The target was a GAF domain-containing protein from Paenibacillus.

Target sequence: MPAFIQIITGELEALCRATSSDFSALSFAPKHEPRIRWKYAFGNRSERYKQMVVKPGLGPGGLTLRTGKTTRWTDFPAARPGLPMECPLVASELLHAAAAVPITMRETVYGVLLIARRSAEAYADSDIDTLYQHVQTLQSLLEPTL

Starting minibinder sequence: MEIDYENLTDEELEEYLEAFLKEAEETGEYPDEDMFNWFNASSDAYHSTTDPDKKAKYYALHLRLVKLLRQ

Predicted starting complex, target first:
Amino acid sequence: MPAFIQIITGELEALCRATSSDFSALSFAPKHEPRIRWKYAFGNRSERYKQMVVKPGLGPGGLTLRTGKTTRWTDFPAARPGLPMECPLVASELLHAAAAVPITMRETVYGVLLIARRSAEAYADSDIDTLYQHVQTLQSLLEPTL
Amino acid sequence: MEIDYENLTDEELEEYLEAFLKEAEETGEYPDEDMFNWFNASSDAYHSTTDPDKKAKYYALHLRLVKLLRQ
Repeated sequence: MPAFIQIITGELEALCRATSSDFSALSFAPKHEPRIRWKYAFGNRSERYKQMVVKPGLGPGGLTLRTGKTTRWTDFPAARPGLPMECPLVASELLHAAAAVPITMRETVYGVLLIARRSAEAYADSDIDTLYQHVQTLQSLLEPTL
Repeated sequence: MEIDYENLTDEELEEYLEAFLKEAEETGEYPDEDMFNWFNASSDAYHSTTDPDKKAKYYALHLRLVKLLRQ
């Protein structure tokens, strides 16, 4: 019987395959959590993501957390001059393109689902559609834990 | 001494972050929690200031943190 963590990371792996991503991560916390951390990942280089807080407005995940909307990001070729800030996750995992979507349940954002590539190839609209399909599966798994 | 990362003056941020960076660059080692705190603090300082000289300083300090993290 697979542990809940293995079910979530299996979904993250499937998402990476479906979107040609090198990395994926999920943050999720119940209401009133003062700090939302990256809890689950696939394709990670290290376990350091577990110590990282998703700071609203910082990096692709933080921007999605602040706005409640899809964020797409790439650091090539235009990223350098106007936005020096990658979040620690992007920097430490050597990520160069990302897409992030909110984990929203009952009109409340409880977290962020992120996919990323170590190349600067931007995500297409069809990748975002696939990402939202996997959000639905994750919502079903996460909602009972509320 | 524990650092209150959210309440540093510009002078304290520049002084303490420079000290952190010099040691980390020299030894190749740093506590992860301290690194993440400095990453967030330098980013906040960069985005909060309208002084172009300070903005350039924080940008440069932040890039040194990025370089360490990418190693």

All structures and effects on binding here came from computational prediction, not from measurement.

With F to W at position 36, F to W at position 39 and H to Y at position 62, the binder's affinity was predicted to fall far below that of the reference (the best design so far, here the starting one). On the binder's second helix, F36 had rested against target Q51, M52 and P88, and F39 against target E86, C87, P88 and A91. H62, on the third helix, had only grazed the target. The candidate could not be placed reliably. Crowding by the larger rings was plausible, but no single mutation could be blamed.

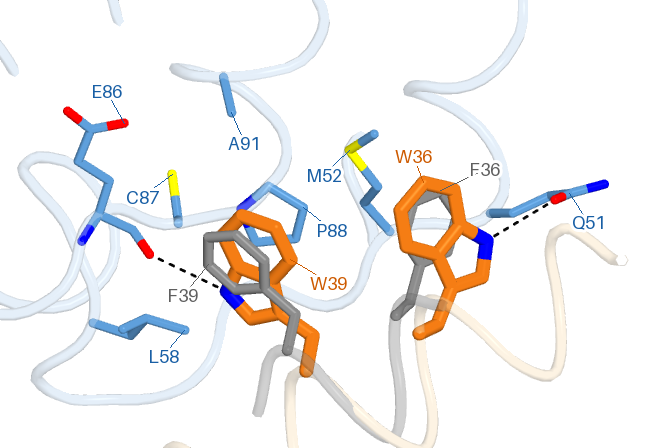
F to W at binder positions 36 and 39 near target Q51, M52 and P88, with old side chains gray, new ones orange and target residues blue. Only one of the repeated predictions is pictured each time, with dashes for its possible hydrogen bonds; the discussion ignores those that don't recur across predictions.

L to K at position 69 with R to Y at position 70 produced much looser predicted binding than the reference. Binder L69 had lain against target P88 and A91, while its neighbor R70 touched target A91 and L94 and hydrogen-bonded to H96. No dependable complex emerged. Putting a charge on a nonpolar patch and removing arginine's polar tip could each have been costly.

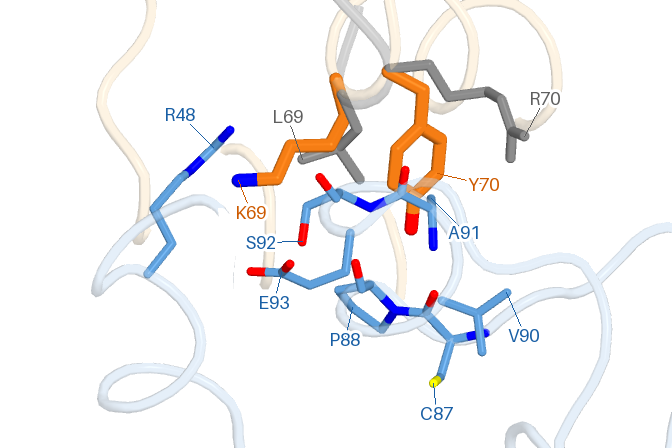
L to K at position 69 and R to Y at position 70, overlaid on the earlier pose near target P88, A91 and S92.

For predicted binding, R to N at position 70 was detrimental. The short asparagine gave up arginine's contacts with target A91, L94 and H96 and merely brushed M85. Binder L69 also left target P88, and new contacts around target P84 evidently did not compensate. The site appeared to need arginine's reach.

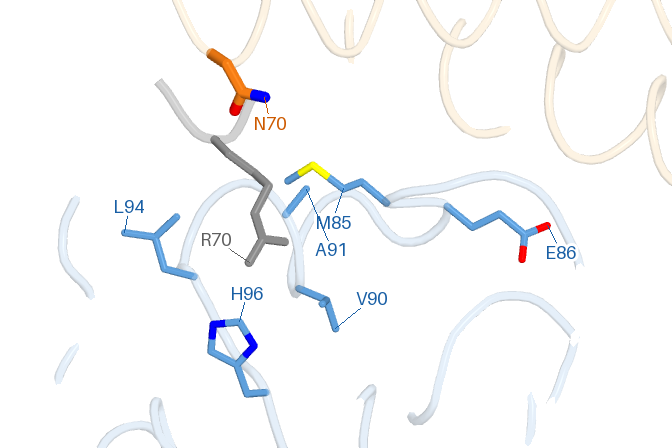
R to N at position 70, with target M85, A91, L94 and H96.

Modelled binding after Y to L at position 46 and R to W at position 70 was much weaker, and the binder's placement became uncertain. Binder Y46, on the second helix, had made no consistent target contact. That made the exchange of flexible, charged R70 for a rigid ring the likelier cause, though this candidate did not separate the mutations.

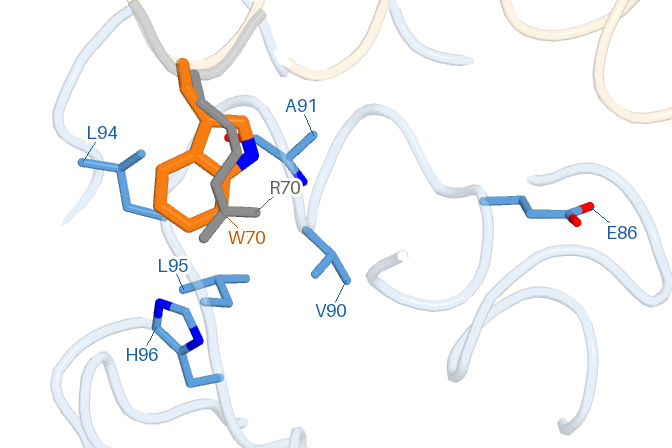
R to W at position 70, with target A91, L94 and H96.

When introduced together, S to T at position 42 and Y to H at position 46 improved predicted binding, and the candidate became the reference. Position 42, also on the second helix, still had no lasting target contact, but H46 now met target L83. Binder Y59 and H62 gained hydrogen bonds to the backbone of target P81 and E86, respectively, while Y59 left P84. The pair may have seated the binder better against this target loop.

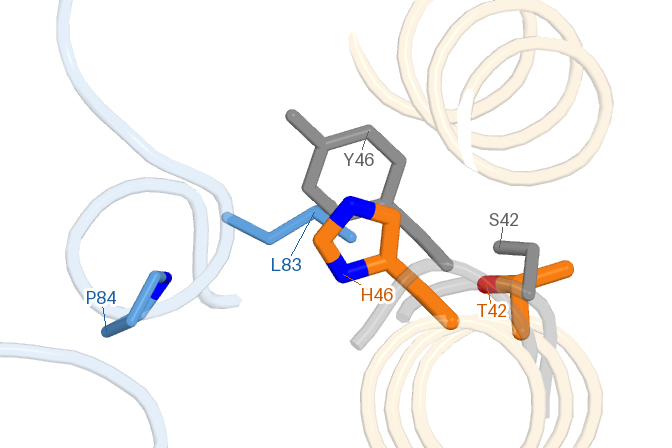
S to T at position 42 and Y to H at position 46, with target L83 and P84.

Should the binder carry D to V at position 32, its affinity was expected to fall. From the second helix, D32 had formed a salt bridge with target R48 and a hydrogen bond with Q51. Valine touched the same residues but could make neither interaction, and the newly gained backbone hydrogen bonds disappeared too. Nonpolar contact seemed a poor substitute for a carboxylate here.

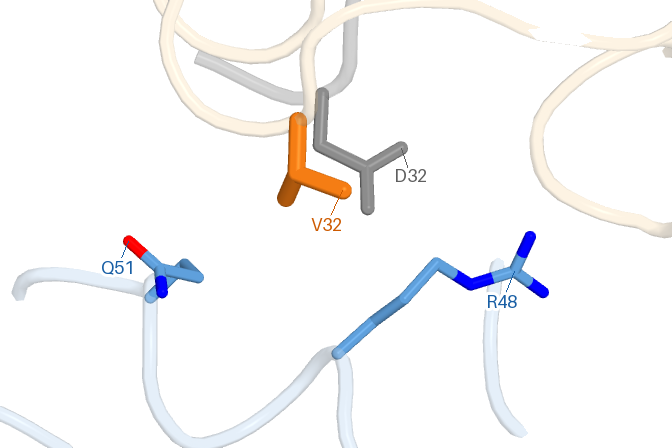
D to V at position 32, with target R48 and Q51.

Compared with the reference, R to M at position 70 gave far looser predicted binding, with no trustworthy arrangement of the complex. Methionine is long and flexible and might have copied the way binder R70 lay along target A91 and L94. The result suggested that arginine's charged, hydrogen-bonding end mattered as well.

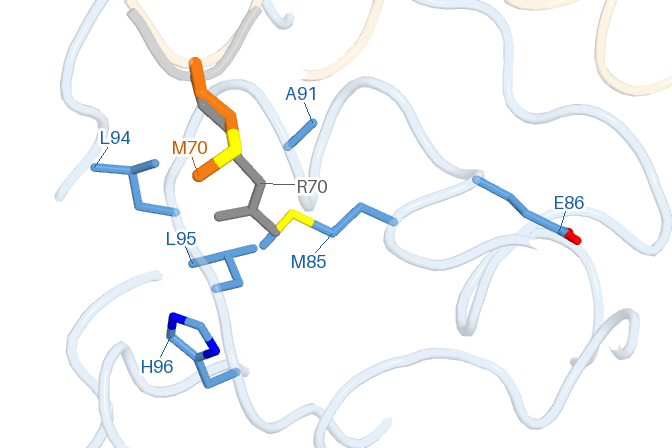
R to M at position 70, with target E86, A91, L94 and H96.

F to S at position 39 with N to R at position 40 was predicted to be highly detrimental. Binder F39 had covered target C87 and P88, and N40 had sat against target K55. The candidate found no settled position. Serine probably left the nonpolar patch exposed, and arginine may have been repelled by K55, but neither was tried alone.

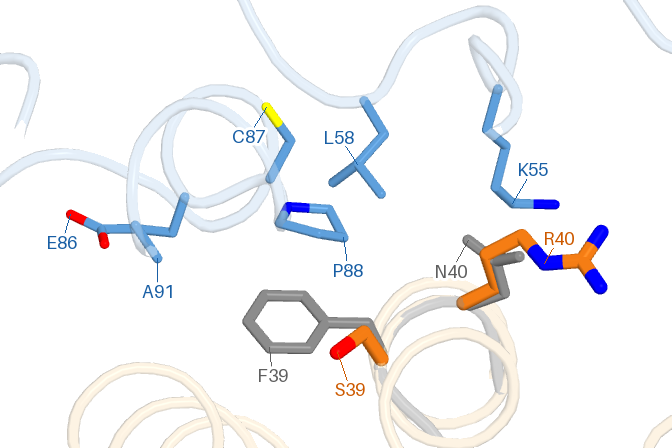
F to S at position 39 and N to R at position 40, overlaid on the earlier pose near target K55, C87 and P88.

Predicted binding after E to A at position 15, F to W at position 39 and T to L at position 42 was much stronger, making this the reference. Binder W39 kept target C87 and P88, reached A91 and hydrogen-bonded to the backbone of E86, so tryptophan could fit here. Binder L42 now touched target M85, as did binder S43, H46 and H62, the last two moving off L83. Binder position 15, on the first helix, had no steady contact before or after. Enclosing the hydrophobic methionine was a plausible source of the gain, though credit could not yet be divided.

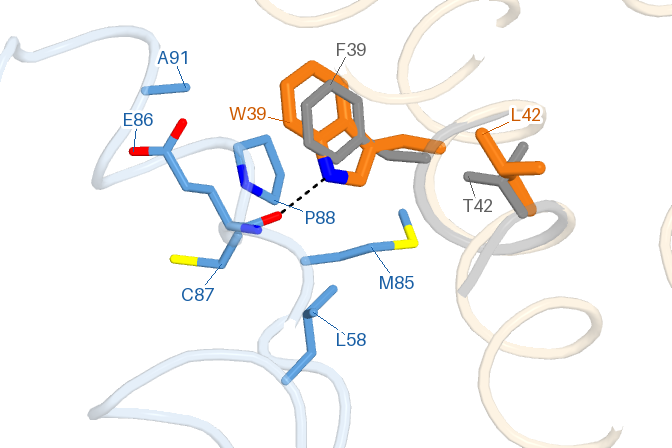
F to W at position 39 and T to L at position 42, with target M85, E86, C87, P88 and A91.

Introducing S to E at position 43 had essentially no effect on predicted binding, and the reference stayed. Glutamate kept serine's contacts with target L58 and M85 and added a salt bridge to K55. The cost of drawing a charged group partly out of water may have offset that bridge.

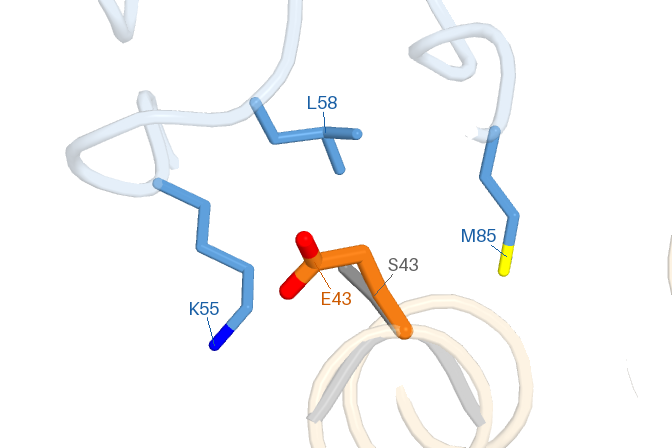
S to E at position 43, with target K55, L58 and M85.

With F to L at position 36, W to M at position 39 and R to Y at position 70, affinity was expected to drop sharply. The binder moved to another surface, with L36 and M39 on target I7 and Y70 near target F4, P144 and T145. The aromatic cover over target P88 was gone, as was the salt bridge that R70 made with target E86 in the reference. Too little may have remained to hold the original site.

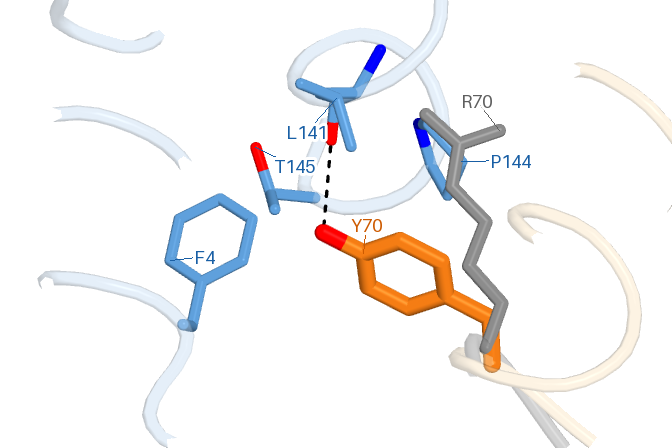
R to Y at position 70, with the old binder overlaid on the new pose near target F4, L141, P144 and T145.

D to T at position 32, L to M at position 42 and Y to W at position 59 together produced much looser modelled binding than the reference. Binder T32 touched target Q51 but lost the bridge to R48. Binder M42 stayed on target M85, while position 59, on the third helix, traded target A79 and L83 for R80 and M85. The missing carboxylate was a likely contributor, although the others could have added to the loss.

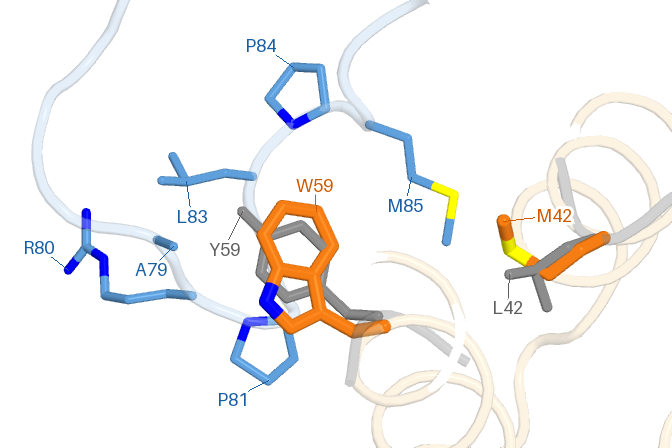
L to M at position 42 and Y to W at position 59, with target A79, R80, L83 and M85.

For computed binding, S to G at position 43 with R to E at position 70 was detrimental. Binder G43 lost target L58 and hardly reached M85. Binder E70 still lay along target A91 and L94, but put a negative charge near E86, where arginine had formed a salt bridge. Repulsion was a reasonable explanation, and glycine may also have loosened the helix.

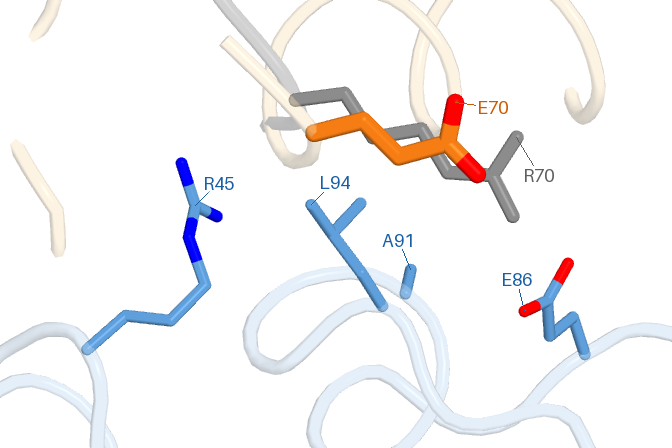
R to E at position 70, with target R45, E86, A91 and L94.

Binding after D to L at position 32 and L to R at position 42 was predicted to be weaker. Like valine, binder L32 touched target R48 and Q51 without the polar bonds. Binder R42 left target M85 for a salt bridge with E86, to which binder S43 and H47 now hydrogen-bonded. These gains apparently did not repay the losses.

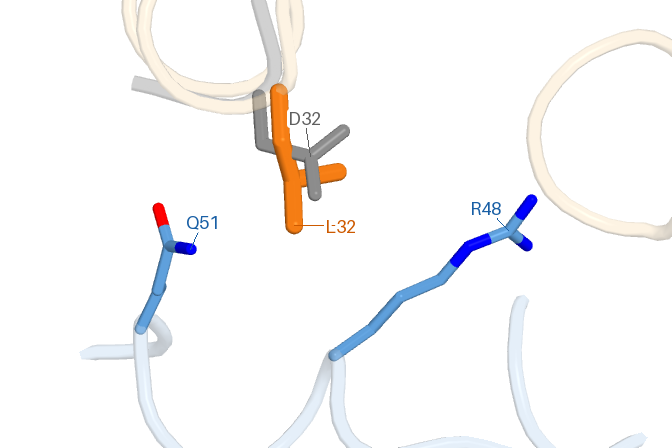
D to L at position 32, with target R48 and Q51.

When introduced alone, W to F at position 39 improved predicted binding, and this candidate became the reference. Phenylalanine stayed on target C87 and P88 but gave up A91 and the hydrogen bond to the E86 backbone. Binder L42 and S43 eased off target M85, while binder Y59 reached it and hydrogen-bonded to the L83 backbone, and binder V66 met target E86. The smaller ring may have let the third helix settle better. Since this restored the original residue, the earlier large gain pointed to the accompanying mutations at positions 15 and 42.

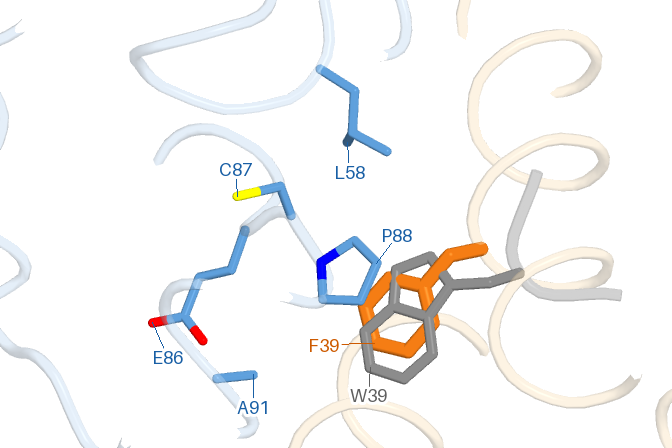
W to F at position 39, with target E86, C87, P88 and A91.

Should the binder carry Y to Q at position 30 and H to D at position 47, its affinity was predicted to fall steeply. Y30, in a binder loop, had hydrogen-bonded to target R48, and binder H47 had skimmed target R66. Neither replacement held a steady contact, and binder L69 also left target A91. Losing tyrosine's hold on R48 was the more obvious explanation, but it was not isolated.

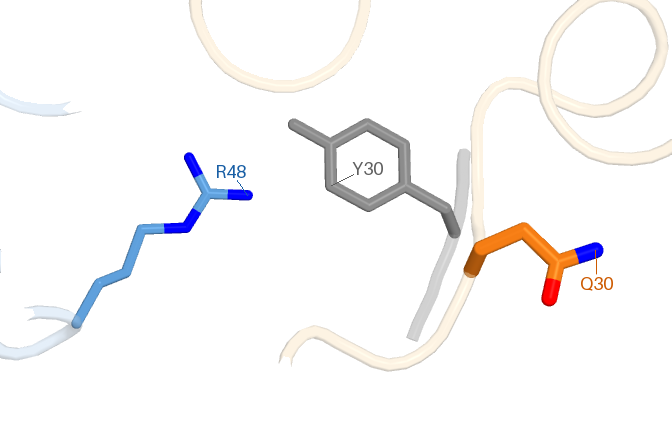
Y to Q at position 30, with target R48.

Against the reference, L to Q at position 42 produced far looser predicted binding. Both side chains only grazed target M85, so direct contact did not explain the drop. Binder Y59 lost its hydrogen bond to the target L83 backbone, and binder R70 those to target V90 and L95. Leucine may have supported the arrangement of the binder's helices.

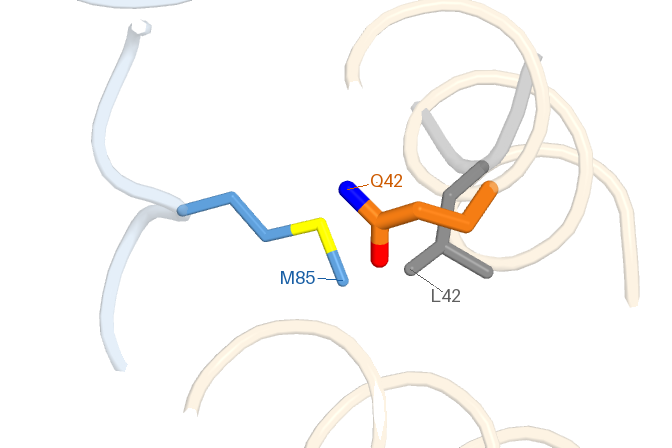
L to Q at position 42, with target M85.

For predicted binding, D to P at position 32 was strongly detrimental. Proline lost the bridge to target R48 and scarcely touched Q51, and the same backbone hydrogen bonds from binder Y59 and R70 disappeared. Besides lacking a charge, proline restricts the backbone, which might explain a larger penalty than valine's.

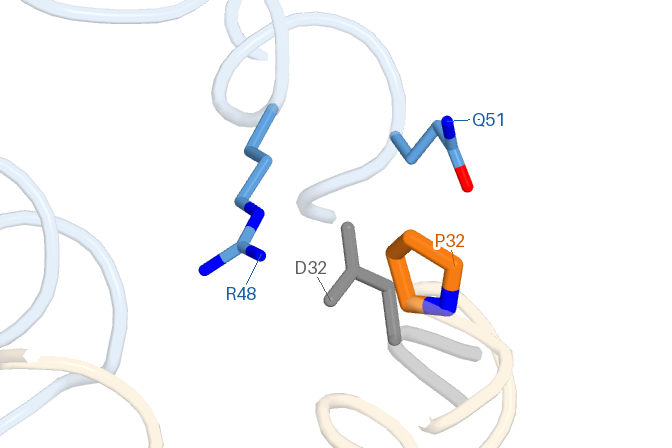
D to P at position 32, with target R48 and Q51.

Modelled binding after L to D at position 69 was much weaker, and the complex could no longer be predicted with confidence. Binder L69 had nestled against target P88, A91 and S92. A short, charged side chain probably could not cover this largely nonpolar patch, in keeping with the earlier lysine candidate.

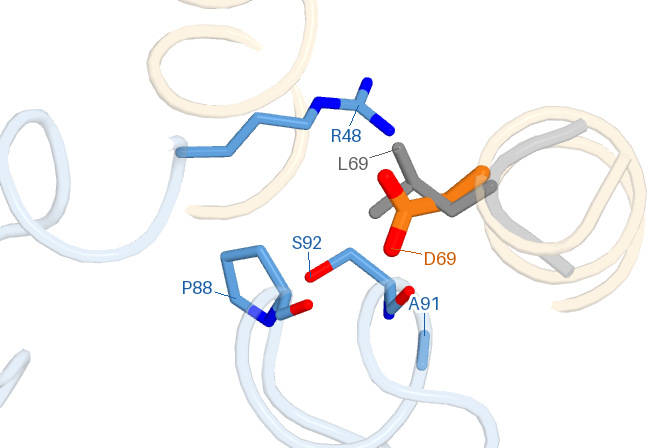
L to D at position 69, overlaid on the earlier pose near target P88, A91 and S92.

The best design overall was the candidate that restored F39. It differed from the start by E to A at position 15, S to L at position 42 and Y to H at position 46, and was predicted to bind far better, with a confidently modelled interface.

Final sequence: MEIDYENLTDEELEAYLEAFLKEAEETGEYPDEDMFNWFNALSDAHHSTTDPDKKAKYYALHLRLVKLLRQ

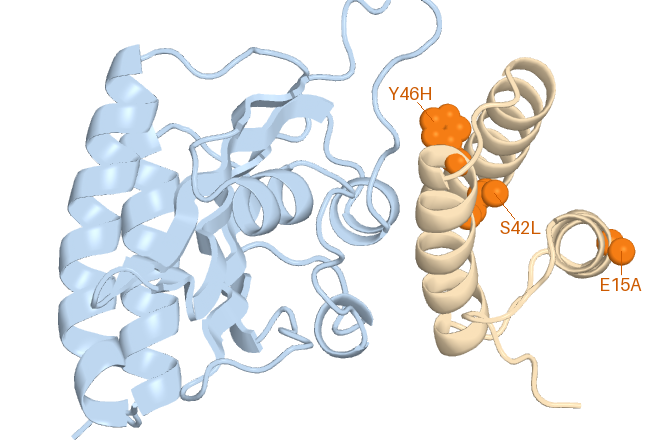
The whole final complex, with the target pale blue, the binder pale orange and side chains that differ from the start as orange spheres.

The predictions favored a hydrophobic center, with binder F36 over target Q51, M52 and P88, F39 over C87 and P88, and L69 over P88, A91 and S92. Phenylalanine suited position 39 better than tryptophan. Beside this center, they favored leucine at binder position 42 despite its slight contact, and binder H46, Y59 and H62 around target M85, with Y59 and H62 hydrogen-bonding to the loop's backbone.

At the edges, they favored complementary charge. Binder D32, supported by Y30, held target R48. Binder R70 paired with target E86, lay along A91 and L94, and hydrogen-bonded to H96 and the backbone of V90 and L95. Binder D44 and E6 bridged to target K55 and R35, respectively, though neither was varied, and an extra bridge from position 43 added no predicted benefit. The changes to avoid were removing the carboxylate at position 32, replacing arginine at 70, putting a charge at 69 or a polar residue at 42, and probably giving up the aromatic rings at 30, 36 and 39.